Mutating an antibody Fv against an acyl carrier protein

The target is an acyl carrier protein from Cellvibrio: MIHTRDSLLTRIADILQEQFDVEPGSITLDSRLREDLDIDSIDAVNLMIELKSITAKQITLENFHQVKTIGDLIDAILAFLSQENAQGQAAH

The starting Fv, with heavy (HC) and light (LC) chains each numbered sequentially: VH: QVQLQQSGAELMKPGASVKISCKATGYAFTRYDMAWVKQRPGHGLEWIGEIDPYYGDTNYNEKFKGKATFTADTSSNTAYMQLSSLTSEDSAVYYCARLFWLFLIFDYWGQGTTLTVSS VL: DIQMTQTTSSLSASLGDRVTISCRASQDISNILNWYQQKPDGTVKLLIYYTSNLASGVPSRFSGSGSGTDYSLTISNLEQEDIATYFCQQGYSLPITFGGGTKLEIK

Computed backbone of the complex, before any changes:
Amino acid sequence: MIHTRDSLLTRIADILQEQFDVEPGSITLDSRLREDLDIDSIDAVNLMIELKSITAKQITLENFHQVKTIGDLIDAILAFLSQENAQGQAAH
Amino acid sequence: QVQLQQSGAELMKPGASVKISCKATGYAFTRYDMAWVKQRPGHGLEWIGEIDPYYGDTNYNEKFKGKATFTADTSSNTAYMQLSSLTSEDSAVYYCARLFWLFLIFDYWGQGTTLTVSS
Amino acid sequence: DIQMTQTTSSLSASLGDRVTISCRASQDISNILNWYQQKPDGTVKLLIYYTSNLASGVPSRFSGSGSGTDYSLTISNLEQEDIATYFCQQGYSLPITFGGGTKLEIK
Repeated sequence: MIHTRDSLLTRIADILQEQFDVEPGSITLDSRLREDLDIDSIDAVNLMIELKSITAKQITLENFHQVKTIGDLIDAILAFLSQENAQGQAAH
Repeated sequence: QVQLQQSGAELMKPGASVKISCKATGYAFTRYDMAWVKQRPGHGLEWIGEIDPYYGDTNYNEKFKGKATFTADTSSNTAYMQLSSLTSEDSAVYYCARLFWLFLIFDYWGQGTTLTVSS
Repeated sequence: DIQMTQTTSSLSASLGDRVTISCRASQDISNILNWYQQKPDGTVKLLIYYTSNLASGVPSRFSGSGSGTDYSLTISNLEQEDIATYFCQQGYSLPITFGGGTKLEIK
């Protein structure tokens, strides 16, 4: 599956609505996870577990060190996926 | 490299006000909250609160409401804490620290600013 | 408010020793426990976040463990530069609270 910003937004929005009871109208690229969507640290751990459906591997806390908004989360996921491809190639 | 550079030591009289600065370099200033921490001998470390430099939102520990006021200047990448109506109880080392919302981690700290309040 | 207790305020050990520093929370904090090192000159750095994750640049001789209310920081093969005061901190709820600190001295 090719991941785009739009496809990731849709998938992340589904997870937030289904697993975390976030109101659909509040989910935008600029929405802050903690302040706007009420995602606390425990929720974030569970969210990282749910994101394995997209990333196949567990995203580490190192990958999330600059995540504040939904847009940041999408960028972190895209960076994680790109990093895993580069590491697989460099191992040869 | 992330660096937080605080203003120098202050010697103040009771009743005065003081403003401590914290200049951030090496990261996008508006992407993280800036927190302030007080350290006195015998009282350990106390979280004072934090500011979101982009939105200007503040969150204060109840103990410091009315004592501390936070501001931020995104043009200079500098956070400020003002302490008002100084008493000897305000004599301490004050740190700024970058706050990451996940697990409330203080991942980079300033060097500390010593405030002495004496008559 | 969640009180964080480090019952040992001062600890002496020899170079090369294995040292364990304890931290207890007044309630379950679900592993949201961070550790900081404050050097004698007052500089502070993050050592460990979320109980057991080493911060960037921290030597592997540092490790963290625990769950529920009981947490610990372990320093294996103690070195001269480990002279410092170590603080635990909970990030589970506001207000953010710290332990009283454990001062480590080398003899």

All structures and binding outcomes here are computer predictions, not measurements.

1. Problem: HC F100 packs against target F64, H65 and Q66, and LC I32 against target I42. Is predicted binding up, down or flat after HC F100I and LC I32L? Solution: Up, so both are kept. HC I100 meets target L61 and H65, LC L32 retains target I42, and HC Y32 gains a hydrogen bond to target H65. The smaller HC side chain may let its neighbors settle, though either mutation could be responsible.

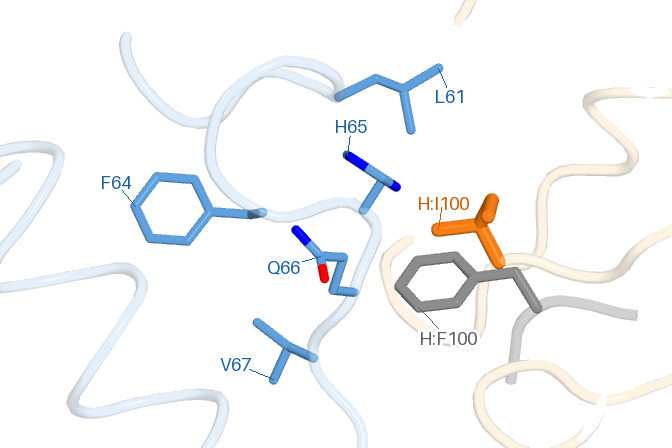
HC F100I near target L61, F64 and H65, with the old side chain gray, the new one orange and target residues blue. Here and below, any dashes link polar atoms that lie close in one sampled model; some don't hold up in repeat predictions, and the text doesn't count them.

2. Problem: HC R31 forms a salt bridge with target D72 and a hydrogen bond to the target's Q66 backbone, while HC E50 pairs with target R34. Do HC R31S and HC E50L weaken predicted binding? Solution: Yes, greatly, and no reliable pose emerges. Removing two complementary charges at once is the likely cause.

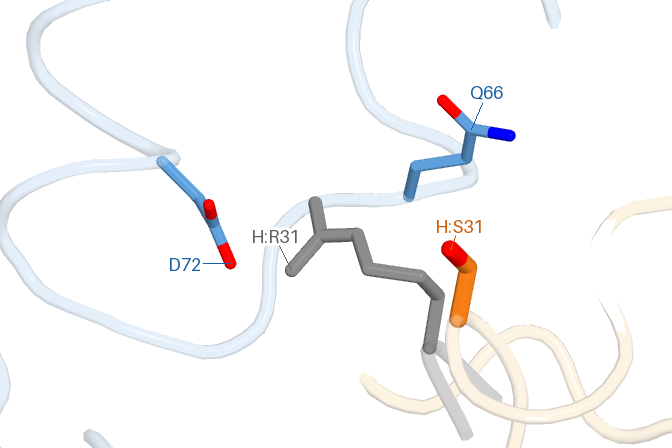
HC R31S with target Q66 and D72.

3. Problem: HC Y55 rests on target R32. HC F103 touches target V45 and I59, and its backbone hydrogen-bonds to target S41. Would a variant with HC Y55S and HC F103T outcompete the running best? Solution: No, it is predicted to lose badly and cannot be placed with confidence. Small polar side chains probably cannot cover what the two rings do.

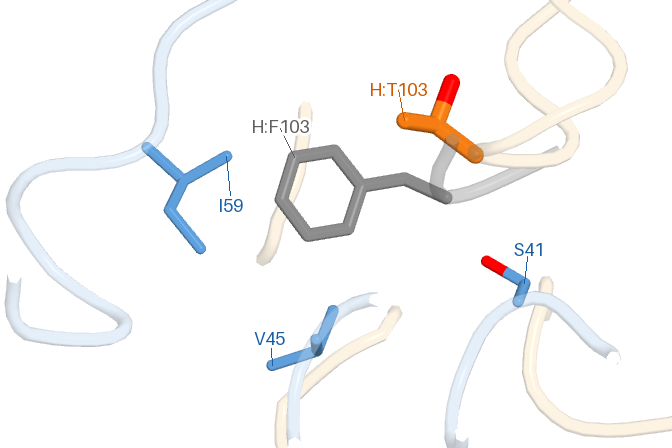
HC F103T overlaid on the earlier design's pose, with target S41, V45 and I59.

4. Problem: HC E50 pairs with target R34, and HC Y55 lies against target R32. With HC E50M and HC Y55D, is the prediction better, worse or a tie? Solution: Far worse, with no dependable pose. Aspartate might suit an arginine, but giving up a ring and a salt bridge together apparently costs too much.

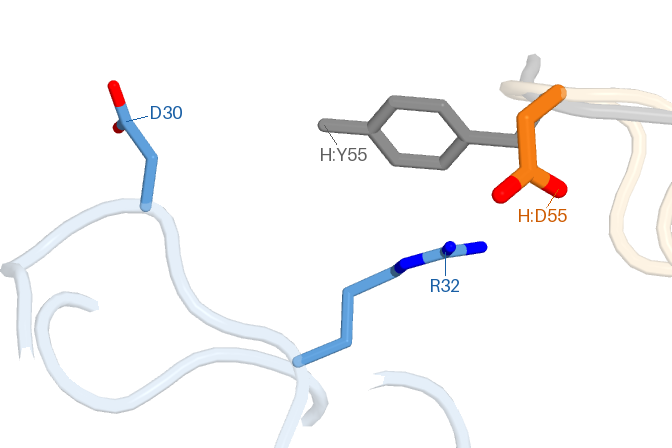
HC Y55D overlaid on the earlier design's pose, with target D30 and R32.

5. Problem: HC W101 spreads over target L33, R34, D40, S41, A44 and V67, while LC L94 has no lasting contact. Where does predicted binding go after HC W101H and LC L94Y? Solution: Up, and both carry forward. The pose shifts: HC H101 hydrogen-bonds to target E35 and, through its backbone, to target R34, which LC Y94 just grazes. HC L102 gains target L33 and backbone hydrogen bonds. The pair may help by reseating the HC loop.

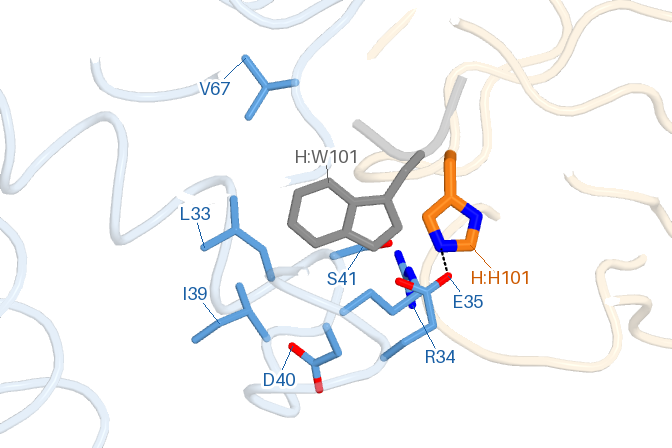
HC W101H with target L33, R34, E35 and V67.

6. Problem: HC D33 forms a salt bridge with target K68, and HC I105 has no regular partner. Might HC D33Q and HC I105T make a weaker binder? Solution: Yes, a weaker one is predicted. HC Q33 hydrogen-bonds to target E35 instead, and HC T105 remains unengaged. A neutral amide may be a poor exchange for the charge pair.

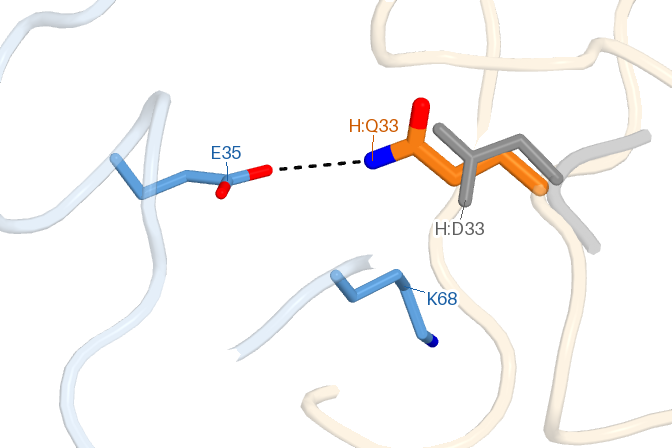
HC D33Q with target E35 and K68.

7. Problem: The backbone of LC G91 hydrogen-bonds to target S41. Would LC G91N outcompete the running best? Solution: Yes, it is predicted to, and it becomes the running best. The same bond persists and the side chain adds no contact, so the contacts do not explain the gain. Replacing a flexible glycine might steady the loop.

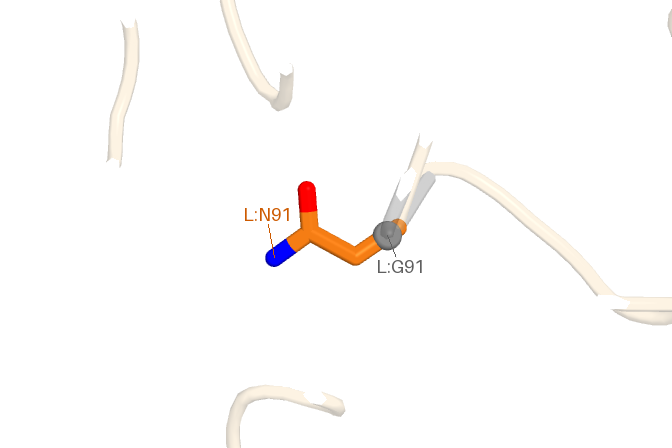
LC G91N, with no target residue near enough to be drawn.

8. Problem: HC Y32 packs against target H65 and Q66, while HC Y54 has no consistent contact. How should we tag the prediction for HC Y32F with HC Y54Q: better, worse or tie? Solution: A tie, so neither is kept. HC F32 preserves the packing, suggesting that the ring matters more than its hydroxyl. HC Q54 hydrogen-bonds to target K68 without net benefit.

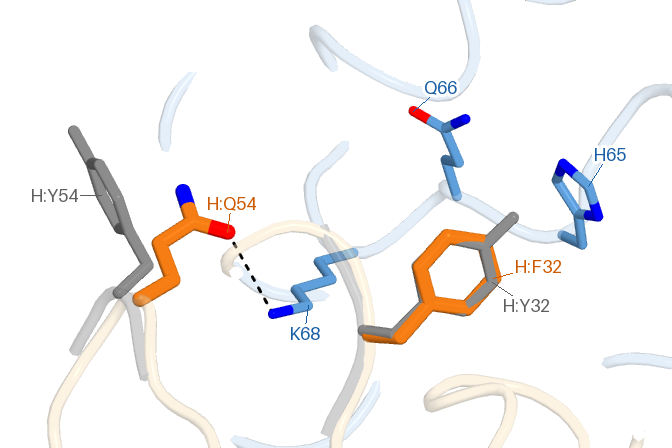
HC Y32F and HC Y54Q with target H65, Q66 and K68.

9. Problem: HC I100 touches target H65, and HC L104 touches target R34. Does predicted binding rise, fall or hold after HC I100P and HC L104F? Solution: It falls sharply. Both keep their partners, but HC L102 loses target A44 and its backbone bond to target R34. Proline's rigidity or the added bulk may distort the loop between them.

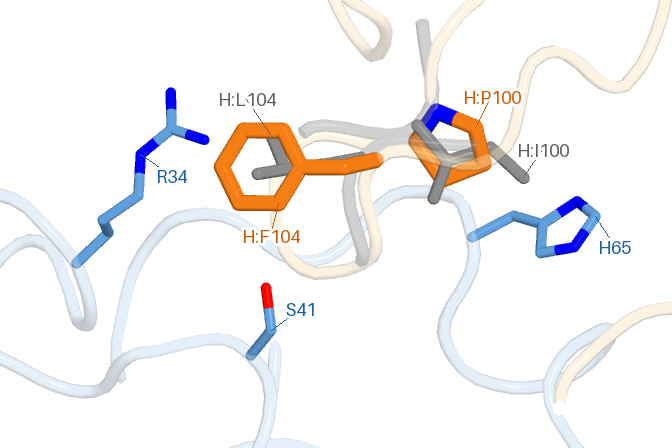
HC I100P and HC L104F with target R34, S41 and H65.

10. Problem: HC Y32 sits against target H65 and Q66. HC H101 hydrogen-bonds to target R34 and E35 and touches target K68. Do HC Y32F and HC H101L weaken predicted binding? Solution: Yes, by a lot. HC F32 packs as before, while HC L101 holds target R34 but loses E35 and K68. Since HC Y32F is tolerated in variant 8, suspicion falls on placing leucine among these charges.

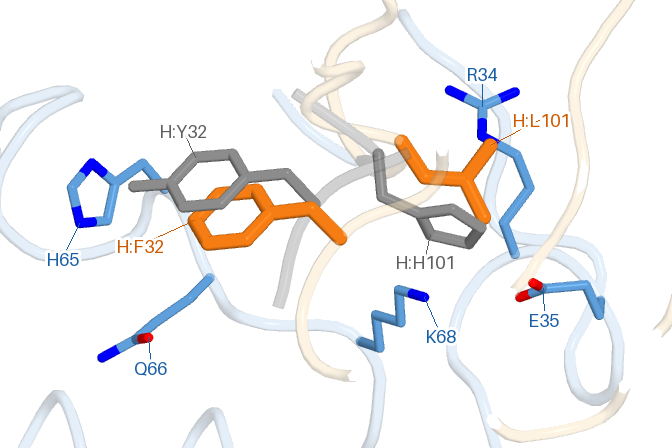
HC H101L and HC Y32F with target R34, E35, H65, Q66 and K68.

11. Problem: HC D33 pairs with target K68, and HC L104 leans on target R34. Could HC D33E with HC L104Y beat the running best? Solution: No, it is expected to lose heavily. HC E33 switches to target R34 and approaches the like charge of target E35, while HC Y104 stays on target R34. The redirected acid or the bulkier ring could be responsible.

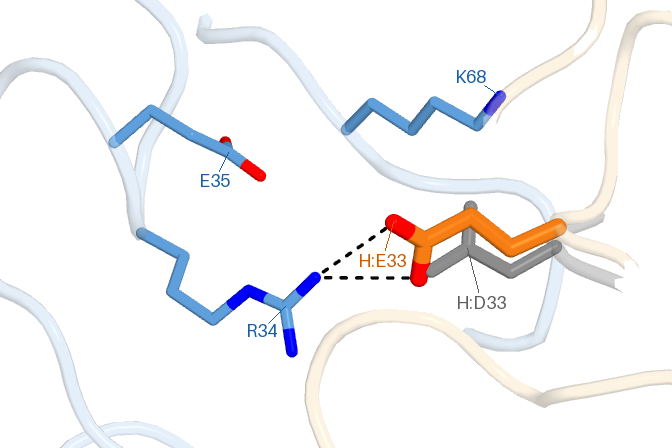
HC D33E with target R34, E35 and K68.

12. Problem: HC F103 packs among target A44, V45, M48, L61 and F64. Is HC F103Q predicted to be better, worse or tied? Solution: Worse. Glutamine retains only target L61, and HC H101 loses its backbone bond to target R34. This lone mutation suggests that the greasy patch needs a nonpolar partner.

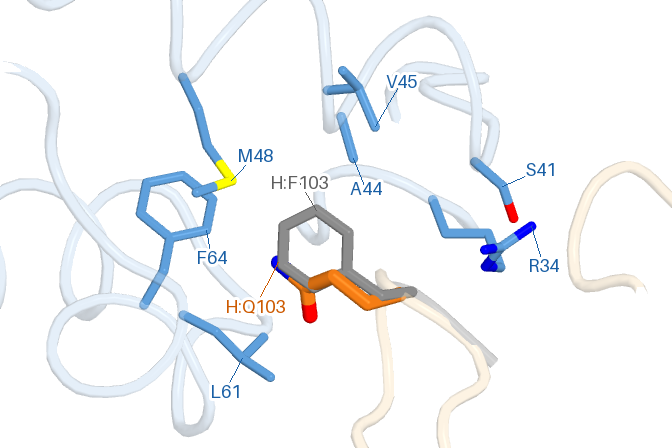
HC F103Q with target A44, V45, M48, L61 and F64.

13. Problem: LC Y50 contacts target V45, and LC Y94 brushes target R34. Is predicted binding up, down or flat after LC Y50L and LC Y94R? Solution: Up, and both join the running best. LC L50 keeps target V45, a natural partner for leucine, but LC R94 puts a positive charge near target R34. The contacts leave the improvement unexplained.

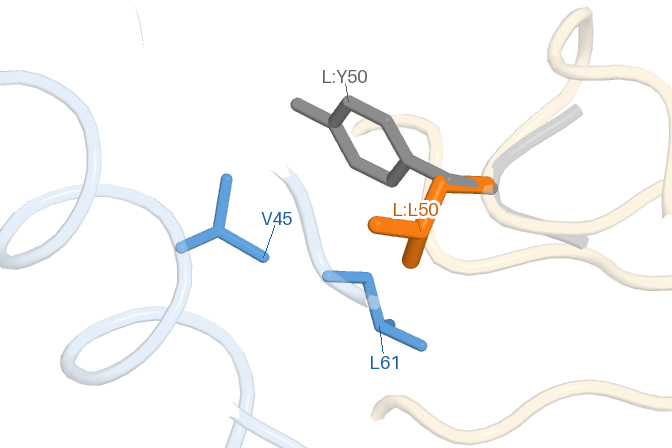
LC Y50L with target V45 and L61.

14. Problem: HC I100 rests against target H65, and LC Y49 against target L61. Would HC I100W and LC Y49K give a weaker binder? Solution: Not weaker in the prediction, just about equivalent, and neither is kept. HC W100 reaches target L61, E62 and H65, and LC K49 adds a salt bridge with target E62. LC L50 trades target V45 for L61. Exposed contacts compete with water, which may limit their value.

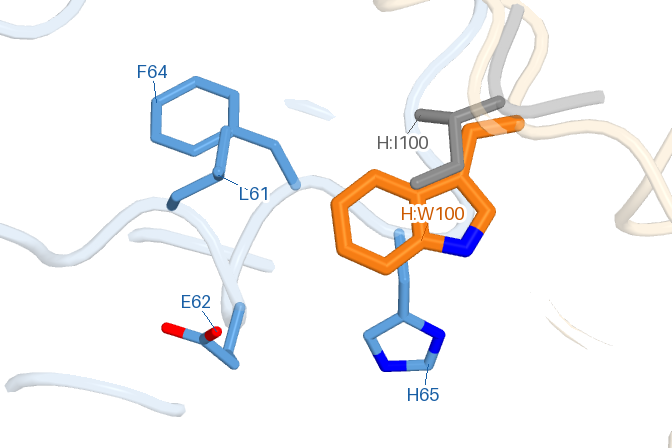
HC I100W with target L61, E62 and H65.

15. Problem: HC R31 engages target Q66 and D72, while HC Y32 packs on target H65 and Q66 and hydrogen-bonds to the histidine. Would HC R31I with HC Y32R outcompete the running best? Solution: No, a heavy loss is predicted, with no trustworthy pose. An arginine one position along apparently cannot replace both the original salt bridge and the ring.

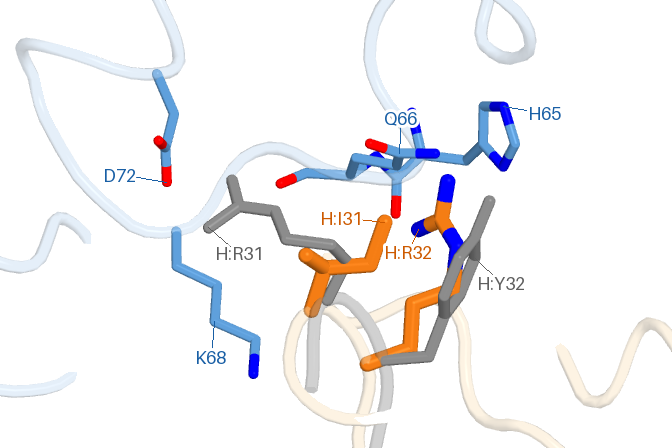
HC R31I and HC Y32R overlaid on the earlier design's pose, with target H65, Q66 and D72.

16. Problem: HC F103 covers target A44, V45, M48, L61 and F64. Which tag fits the prediction for HC F103Y: better, worse or tie? Solution: Worse. Tyrosine keeps target A44, V45 and L61 but loses M48 and F64. As with glutamine, a polar group seems unwelcome here, even on a ring.

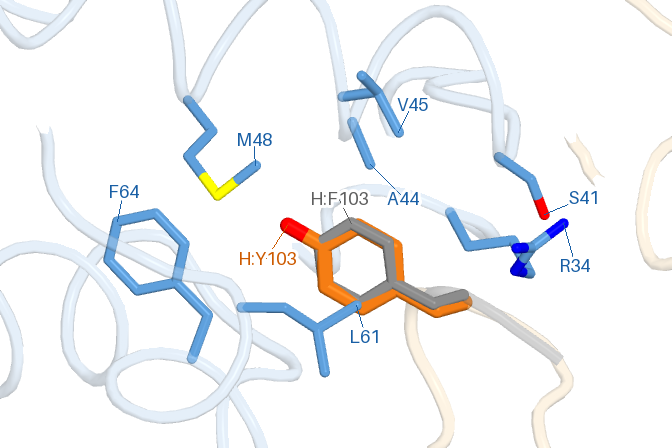
HC F103Y with target A44, V45, M48, L61 and F64.

17. Problem: HC Y55 lies on target R32. HC L102 packs against target L33, A44 and V67, with a backbone bond to target R34. Which way does predicted binding move after HC Y55H and HC L102F? Solution: Far down. HC H55 lets go of target R32, while HC F102 keeps its contacts and adds target F64. Lost packing at the first position or crowding at the second could explain it.

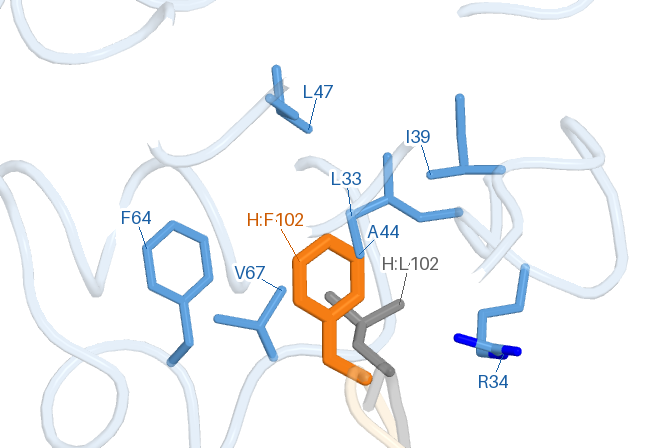
HC L102F with target L33, A44, F64 and V67.

The overall best is variant 13, predicted to bind far better than the start, with a confidently modelled interface. It carries HC F100I and W101H, plus LC I32L, Y50L, G91N and L94R.

Its sequence: VH: QVQLQQSGAELMKPGASVKISCKATGYAFTRYDMAWVKQRPGHGLEWIGEIDPYYGDTNYNEKFKGKATFTADTSSNTAYMQLSSLTSEDSAVYYCARLIHLFLIFDYWGQGTTLTVSS VL: DIQMTQTTSSLSASLGDRVTISCRASQDISNLLNWYQQKPDGTVKLLIYLTSNLASGVPSRFSGSGSGTDYSLTISNLEQEDIATYFCQQNYSRPITFGGGTKLEIK

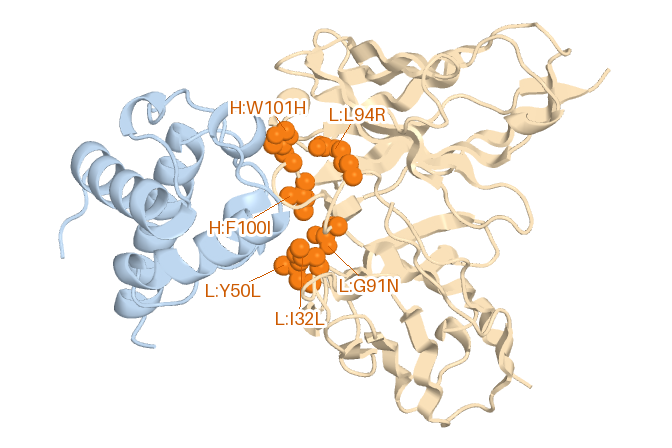
The whole final complex, with the target pale blue, the binder pale orange and side chains that differ from the start as orange spheres.

The predictions favor a nonpolar core on the target's helices: HC F103 against target A44, V45, M48, L61 and F64, and HC L102 against target L33, A44 and V67. Leucines at LC 32 and 50 cover target I42 and V45, and asparagine is preferred to glycine at LC 91.

Around that core, they favor matched polar partners: HC R31 for target D72, HC D33 and D52 for target K68, and HC H101 for target E35. Rings at HC 32 and 55 lie against target H65 and R32, respectively.

The clearest thing to avoid is a polar side chain at HC 103. With less certainty, because these mutations come in pairs, the predictions also disfavor replacing HC R31, D33, E50 or Y55, putting proline at HC 100 or leucine at HC 101, and enlarging HC L102 or L104 into rings.